The target is a sensor histidine kinase from Acidipropionibacterium jensenii, or possibly a single domain of that protein. Its binding site combines a helical surface with the neighbouring edge of a beta strand and the loops beside them.

The target sequence is: MVGLRDAVSQVRALAEGGAPPVLVTDGLGAALAHLVRPLDVVTQTRLPERRHSAEVEETAFFVASEAIANAVKHAGADHIEIAVEETGSVLTVIVTDDGVGGADLRLGTGLRGITERVAAFGGLLVVREARPRGTVVEASLPCG

The starting design is a minibinder of 71 residues: MVKRVELEDDLLYIYFKDGSVITYQIVKTEDGKYVFRVVGVIEGEEDVEELMARIRLRYNPEKNEVTYEEL

Computed backbone of the complex, before any changes:
Amino acid sequence: MVGLRDAVSQVRALAEGGAPPVLVTDGLGAALAHLVRPLDVVTQTRLPERRHSAEVEETAFFVASEAIANAVKHAGADHIEIAVEETGSVLTVIVTDDGVGGADLRLGTGLRGITERVAAFGGLLVVREARPRGTVVEASLPCG
Amino acid sequence: MVKRVELEDDLLYIYFKDGSVITYQIVKTEDGKYVFRVVGVIEGEEDVEELMARIRLRYNPEKNEVTYEEL
């Protein structure tokens, strides 16, 4: 059984290695399913409803990968949820965990990397506490 | 109400005493002026929109420096 530390390493290695072939071939939902398959603690609650441009899908995949890695790394989380939603011309990736809170993310290399990638794409990153505990990472990406 | 400020490249991090962090990107517009675009928010105890309204930011592009006033 792959431990949580090993799972975090695998997620970061995939994200740093660029877009997996399944993302290009089958889209964001399939890529996320492939990413989380070895991770028992992750559930996808909403899937992307359509294909988007390669840049949108790659950015969304990167955000989800890093947010999951951060949740696993910080957590003791029993559960992580991923939702991908689209409203208007904005695609939103939401990663929620039920671990210990810790929103001092200015020093975390993963969330700093997410912020930089989202900023370069013209989006917005919001981090807030989940109730009753945990963290929500929400990235909004222009997709129109 | 501001705890500290960090500028790295074109990203400005403003840390507020309530635990909030607002990240701005300094963007050069088509007419050559600079604006601050919100690109990140870590929510603390206070309303982020109210915190933003109580701070005025200025950017000096020649020195790559940011100054601020609390209103």

On the target, the helical surface presents charged Arg112 and Glu116 alongside the smaller Thr115 and Ala119. A turn through Gly122 and Gly123 leads into the strand from Leu124 to Arg128, and Leu107 lies in a nearby loop. All residues numbered above 100 here belong to the target, and all lower numbers to the binder.

The binder lays its fourth strand along the target strand, pairing backbone to backbone through Val39, Val41 and the loop residue Glu43. Its other strands meet the helix, where Glu8 forms a salt bridge with Arg112, and Leu11, Tyr13 and Thr23 rest against Glu116, Arg112 and Thr115, respectively.

The structures and binding effects described here are all predictions, and experiments might show otherwise. Each step mutates the incumbent, the best design so far, and its mutations are carried forward only if the variant improves on it.

Step 1 mutates arginine 37 to methionine, in the binder's fourth strand. Next to the incumbent, the variant is predicted to bind the target worse. Arg37 donates a hydrogen bond to the backbone of target Ala119, whereas the methionine variant has no reliably modelled position on the target. Methionine keeps much of arginine's length but has no side-chain donor, which may account for the loss.

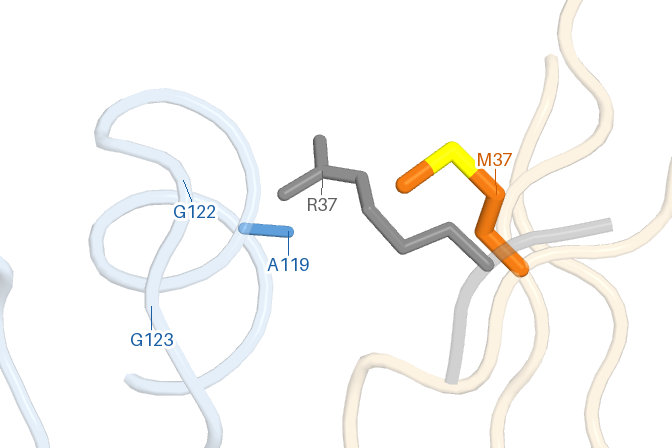
Arginine 37 to methionine, with the old side chain in gray, the new one in orange, and target Ala119, Gly122 and Gly123 in blue. Throughout, dashed lines are the polar contacts of just the one model drawn; the description keeps to bonds found in a majority of the models.

Step 2, arginine 37 to serine, leaves the binder's predicted hold looser than the incumbent's. The placement of this variant is also uncertain. Serine can donate a hydrogen bond, but is probably too short to reach the Ala119 backbone as arginine does.

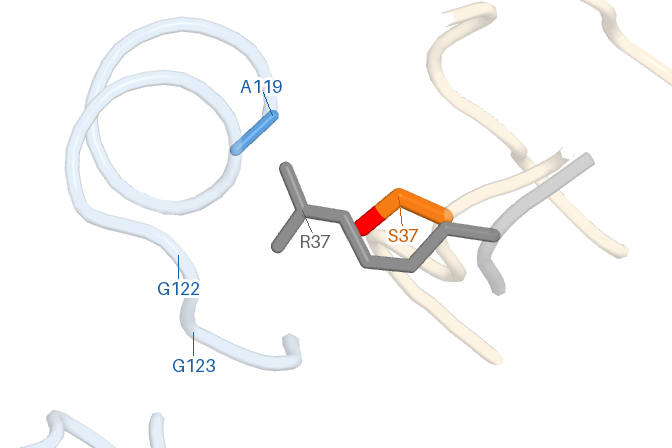
Arginine 37 to serine, overlaid on the incumbent's pose near target Ala119, Gly122 and Gly123.

Step 3 combines arginine 37 to alanine with valine 38 to phenylalanine. Set against the incumbent, the variant is a weaker binder in the prediction. Alanine cannot make the bond to Ala119, and a bulky ring replaces a valine that only grazes target Gly123 and Leu124. No dependable complex emerges, and the effect of the ring cannot be separated from that of losing arginine.

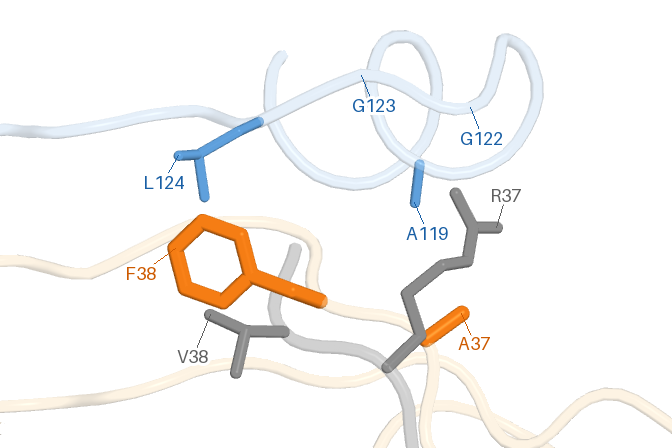
Valine 38 to phenylalanine and arginine 37 to alanine, overlaid on the incumbent's pose beside target Ala119, Gly122, Gly123 and Leu124.

Step 4 changes valine 39 to arginine, glycine 40 to proline and isoleucine 42 to tyrosine, all in the fourth strand. The variant is predicted to bind less well than the incumbent. Beforehand, Val39 touches target Ala119 and pairs with Leu125, Gly40 makes only glancing contact, and Ile42 rests on Val127. Afterwards, the binder cannot be placed with confidence. Proline lacks an amide hydrogen and tends to distort strands, although either of the large new side chains could also be responsible.

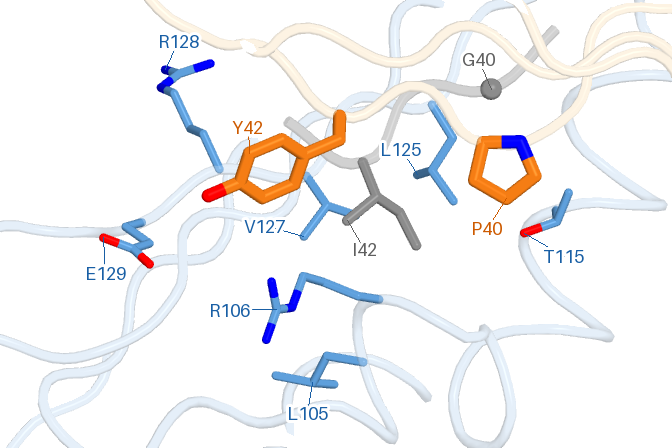
Isoleucine 42 to tyrosine and glycine 40 to proline, with target residues including Arg106, Thr115, Leu125 and Val127.

Step 5, glutamate 43 to glutamine, loosens the computed hold relative to the incumbent. Glu43, in the loop after the fourth strand, pairs with the backbone of target Val127 and lies against Arg128. Glutamine has nearly the same shape, yet gives no well-defined binding mode. The negative charge may therefore matter, perhaps through a general attraction to Arg128.

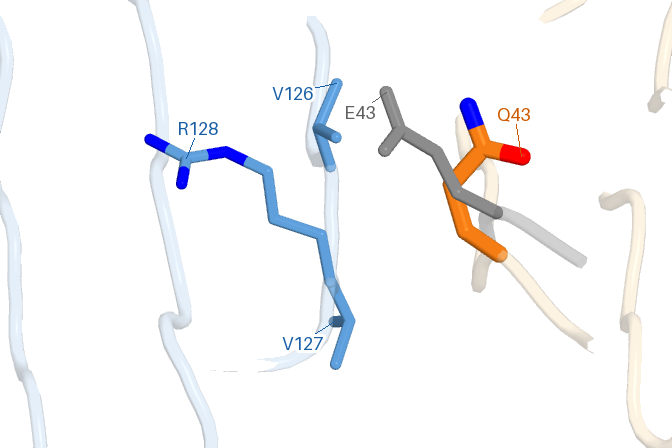
Glutamate 43 to glutamine, beside target Val126, Val127 and Arg128.

Step 6 mutates arginine 37 to leucine, giving a weaker predicted binder than the incumbent. Leucine offers no side-chain hydrogen bond to target Ala119, and its contacts remain unresolved. Taken with methionine and serine, it suggests that this position needs both reach and a polar, hydrogen-donating tip.

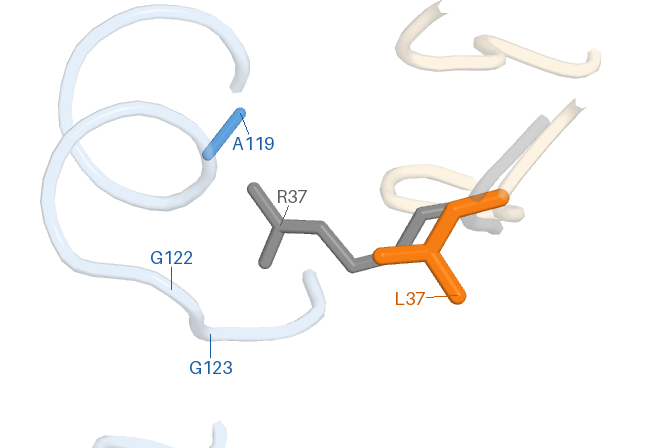
Arginine 37 to leucine, near target Ala119, Gly122 and Gly123.

Step 7 changes valine 39 to phenylalanine. Compared with the incumbent, the variant is expected to bind worse. Val39 fits against target Ala119 while its backbone bonds to Leu125, and no trustworthy arrangement is found with phenylalanine. A plausible reading is that the ring needs more room than the helix allows while the strands stay paired.

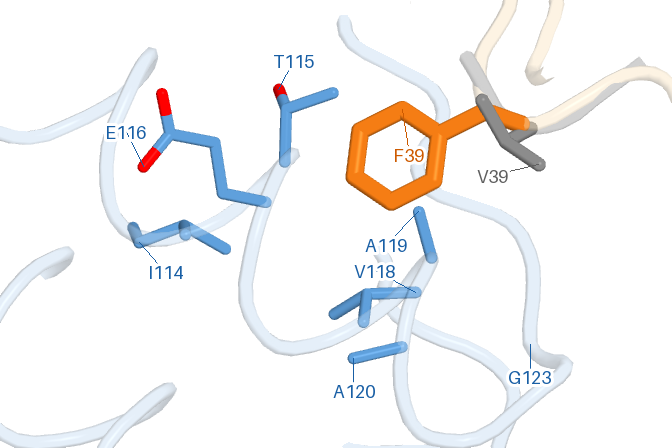
Valine 39 to phenylalanine, overlaid on the incumbent's pose among target residues including Thr115, Val118 and Ala119.

Step 8, glycine 40 to methionine, leaves the predicted hold tighter than the incumbent's. Glycine, having no side chain, merely brushes target Leu124 and Leu125. Methionine packs against Leu107, Thr115 and Leu125, touching loop, helix and strand at once. Its flexible, nonpolar chain appears to fill a space that glycine leaves empty. This variant becomes the incumbent.

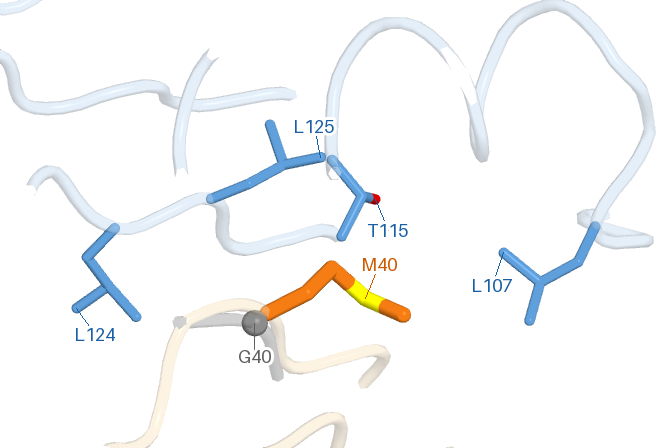
Glycine 40 to methionine, with target Leu107, Thr115, Leu124 and Leu125.

Step 9 mutates valine 21 to lysine, in the third strand. Set against the new incumbent, the variant is modelled as a weaker binder. Both side chains lie against target Leu107, and binder Arg37 even gains a hydrogen bond to the backbone of Gly122. The likely cost is that of putting a charge beside a leucine, or of giving up a residue well suited to a strand.

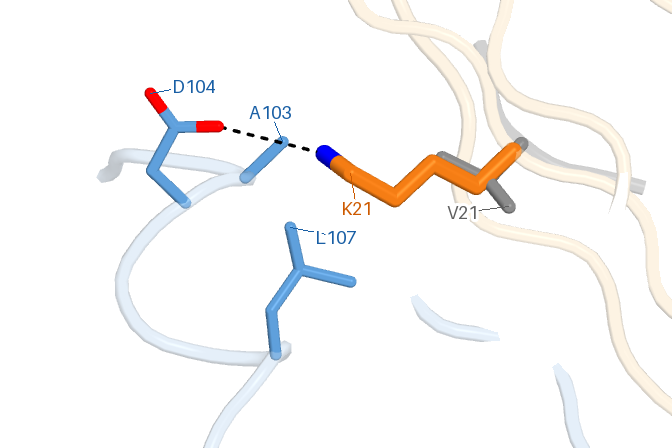
Valine 21 to lysine, near target Ala103, Asp104 and Leu107.

Step 10 brings together lysine 3 to glutamate, serine 20 to threonine and glutamate 46 to aspartate. The variant and the incumbent are predicted to bind about equally well. These positions, in the first strand, the third strand and a loop, make no persistent target contact before or after. Binder Ile42 loses its contact with Leu107 at no evident cost, and the incumbent stays.

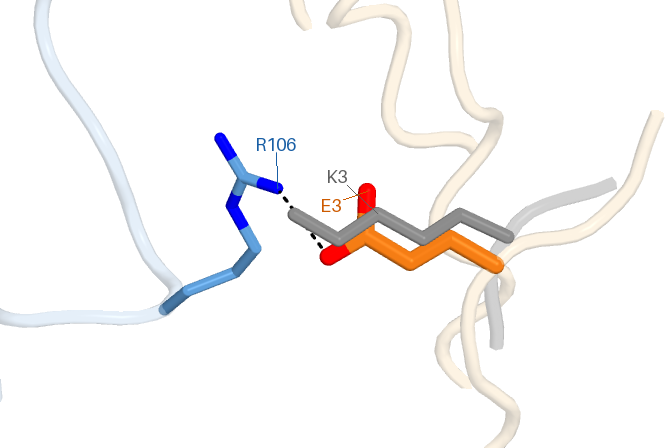
Lysine 3 to glutamate, with target Arg106.

Step 11 changes leucine 11 to methionine, glutamine 25 to isoleucine and arginine 37 to valine. Together they leave the computed hold far looser than the incumbent's. In the incumbent, Leu11 of the second strand meets target Glu116, Gln25 of the third meets Ala119, and Arg37 bonds to Ala119 while leaning on Gly122. The variant has no convincing docked position. Losing arginine fits the earlier results at position 37, but the other mutations may contribute.

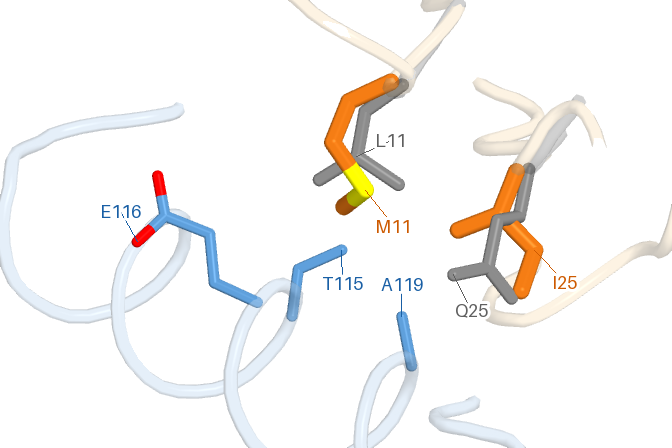
Leucine 11 to methionine and glutamine 25 to isoleucine, overlaid on the incumbent's pose by target Thr115, Glu116 and Ala119.

Step 12 combines tyrosine 13 to leucine, glutamine 25 to tyrosine and valine 39 to phenylalanine. The result is a far weaker predicted binder than the incumbent. The Tyr13 ring that covers target Leu107 and Arg112 is removed, while Gln25 and Val39, both against Ala119, become aromatic. Crowding there would agree with step 7, though the modelled complex is too uncertain to confirm it.

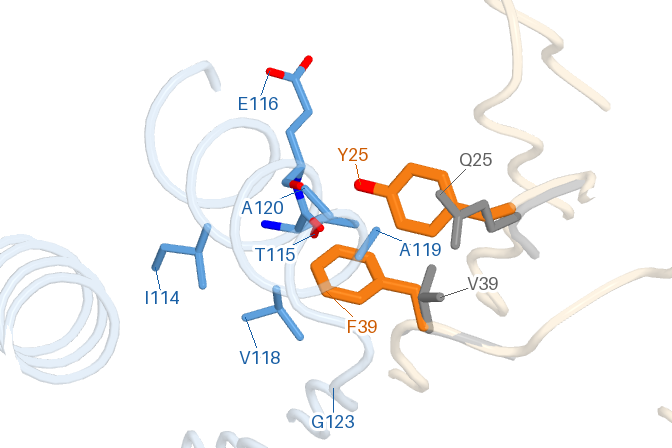
Valine 39 to phenylalanine and glutamine 25 to tyrosine, overlaid on the incumbent's pose near target Thr115, Glu116, Val118 and Ala119.

Step 13 mutates valine 21 to threonine and valine 41 to glutamate. Next to the incumbent, the variant is predicted to bind far worse. Val21 touches target Leu107, and the Val41 backbone pairs with Leu125 and Val127, but the new residues cannot be assigned reliable contacts. Both mutations add polarity near nonpolar target residues, and glutamate favors strands less than valine does, so either effect could unsettle the interface.

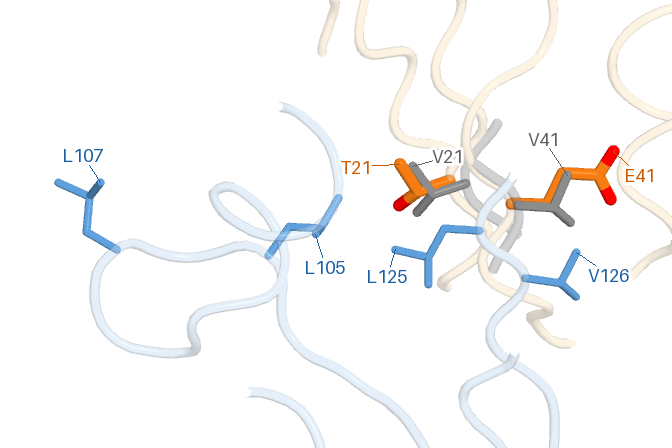
Valine 41 to glutamate and valine 21 to threonine, with target Leu105, Leu107, Leu125 and Val126.

Step 14, methionine 40 to threonine with valine 41 to methionine, greatly loosens the predicted hold relative to the incumbent. No clear binding geometry survives. Threonine is probably too short to span target Leu107, Thr115 and Leu125 as Met40 does, and replacing Val41 may also disturb the backbone pairing with Leu125 and Val127.

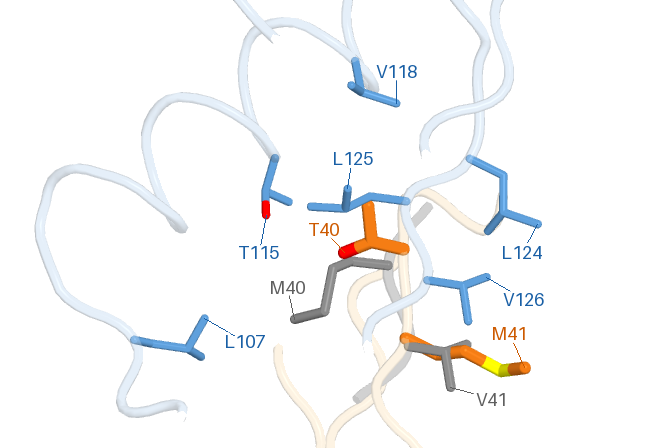
Methionine 40 to threonine and valine 41 to methionine, overlaid on the incumbent's pose with target residues including Leu107, Thr115, Leu125 and Val126.

Step 15 changes valine 35 to threonine in the fourth strand and asparagine 60 to aspartate in the fifth. Set against the incumbent, the variant is computed to be a stronger binder. Neither position is in sustained contact with the target in either design, so the contacts do not explain the gain. Both mutations are carried forward.

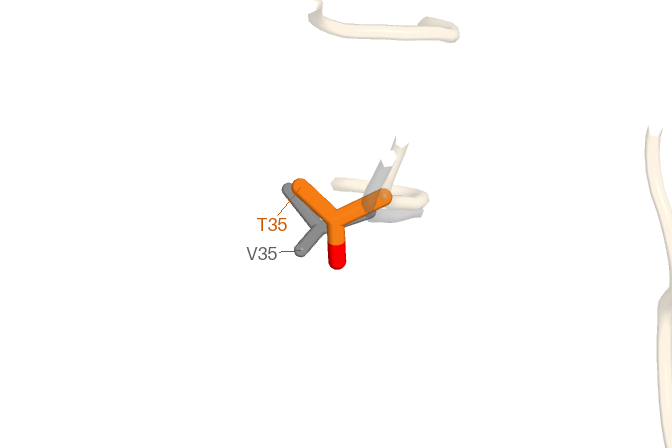
Valine 35 to threonine, with no target residue near enough to be drawn.

Step 16 combines aspartate 10 to asparagine, isoleucine 42 to methionine and glutamate 46 to aspartate. The variant is predicted to bind better than the incumbent. Loop positions 10 and 46 make no lasting target contact, and Met42 lies against Leu107 and Val127 as isoleucine does. Elsewhere, binder Gln25 gains a hydrogen bond to the backbone of Ala119. That bond or a more adaptable fit by methionine may help, but no single mutation can be credited. All three pass into the incumbent.

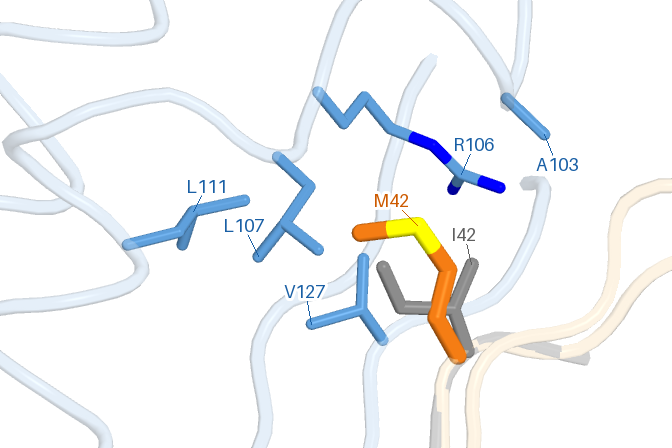
Isoleucine 42 to methionine, among target Ala103, Arg106, Leu107, Leu111 and Val127.

Step 17, tyrosine 15 to phenylalanine in the second strand, leaves the modelled hold about as it is in the incumbent. Tyrosine forms a hydrogen bond with target Arg112, whereas phenylalanine, lacking the hydroxyl, settles against Leu107. The nonpolar contact may offset the lost polar one. The incumbent keeps Tyr15.

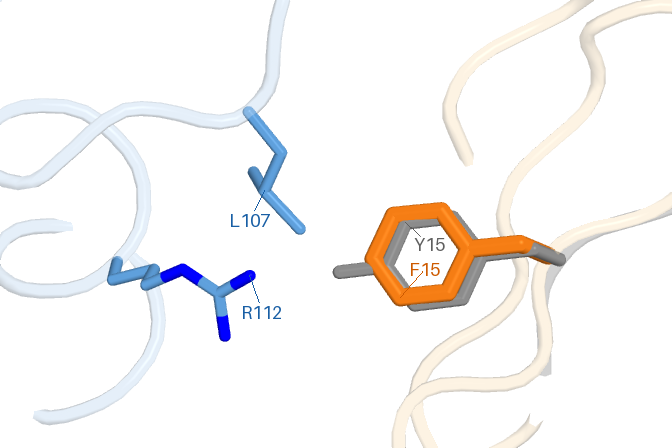
Tyrosine 15 to phenylalanine, with target Leu107 and Arg112.

Step 18 mutates valine 38 to proline and methionine 42 to isoleucine, producing a weaker predicted binder than the incumbent. Like valine, Pro38 only skims the target around Leu124, while Ile42 keeps the contacts with Leu107 and Val127 and adds Arg106. Farther away, binder Tyr13 loses its packing against Thr115, and Gln25 its packing against Ala119. Proline may distort the strand and shift the sheet on the helix, though its effect is not isolated from the return to isoleucine.

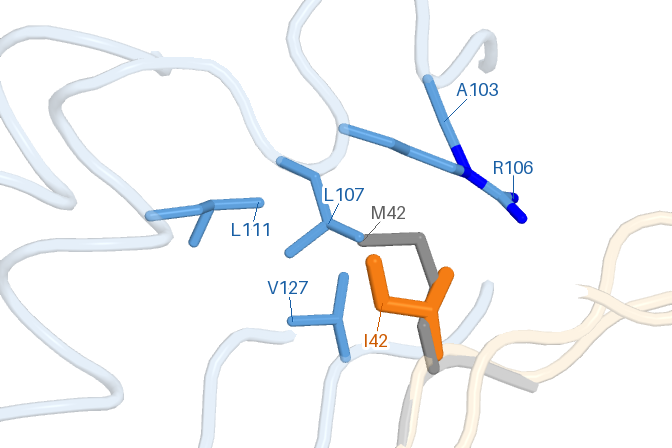
Methionine 42 to isoleucine, among target Ala103, Arg106, Leu107, Leu111 and Val127.

The best design overall is the incumbent from step 16, which is predicted to bind far better than the starting design. It carries aspartate 10 to asparagine, valine 35 to threonine, glycine 40 to methionine, isoleucine 42 to methionine, glutamate 46 to aspartate and asparagine 60 to aspartate.

Its sequence is: MVKRVELEDNLLYIYFKDGSVITYQIVKTEDGKYTFRVVMVMEGEDDVEELMARIRLRYDPEKNEVTYEEL

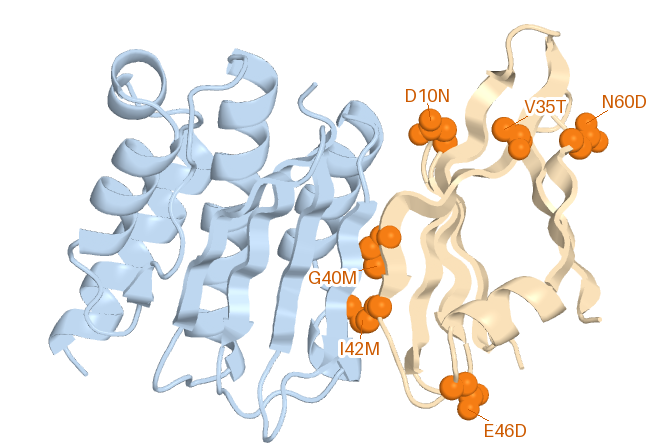
The whole final complex, with the target in pale blue, the binder in pale orange and the side chains that differ from the start as orange spheres.

For this target, the predictions favor a binder that pairs its backbone with Leu125 and Val127 through positions 39, 41 and 43, with compact valines at the first two and glutamate beside target Arg128. They favor a long, nonpolar side chain at 40, where methionine reaches Thr115 and Leu125 and gives the only gain traceable to a single mutation. A nonpolar residue at 42 covers Leu107 and Val127. Position 37 is best served by arginine, which in the best design bonds to the backbone of Ala119, Gly122 and Gly123.

Across the helix, the favored design meets target Arg112 with salt bridges from Glu6 and Glu8, the ring of Tyr13 and a hydrogen bond from Tyr15, although phenylalanine serves about as well at 15. Leu11, Thr23 and Gln25 cover Glu116, Thr115 and Ala119, while Glu8 remains close to the like charge of Glu116. The predictions argue against replacing Arg37, placing an aromatic ring at 39, neutralizing Glu43 or putting lysine at 21 beside Leu107. With less certainty, because those mutations come in combinations, they also argue against proline in the pairing strand, a short side chain at 40 and the replacement of Val41.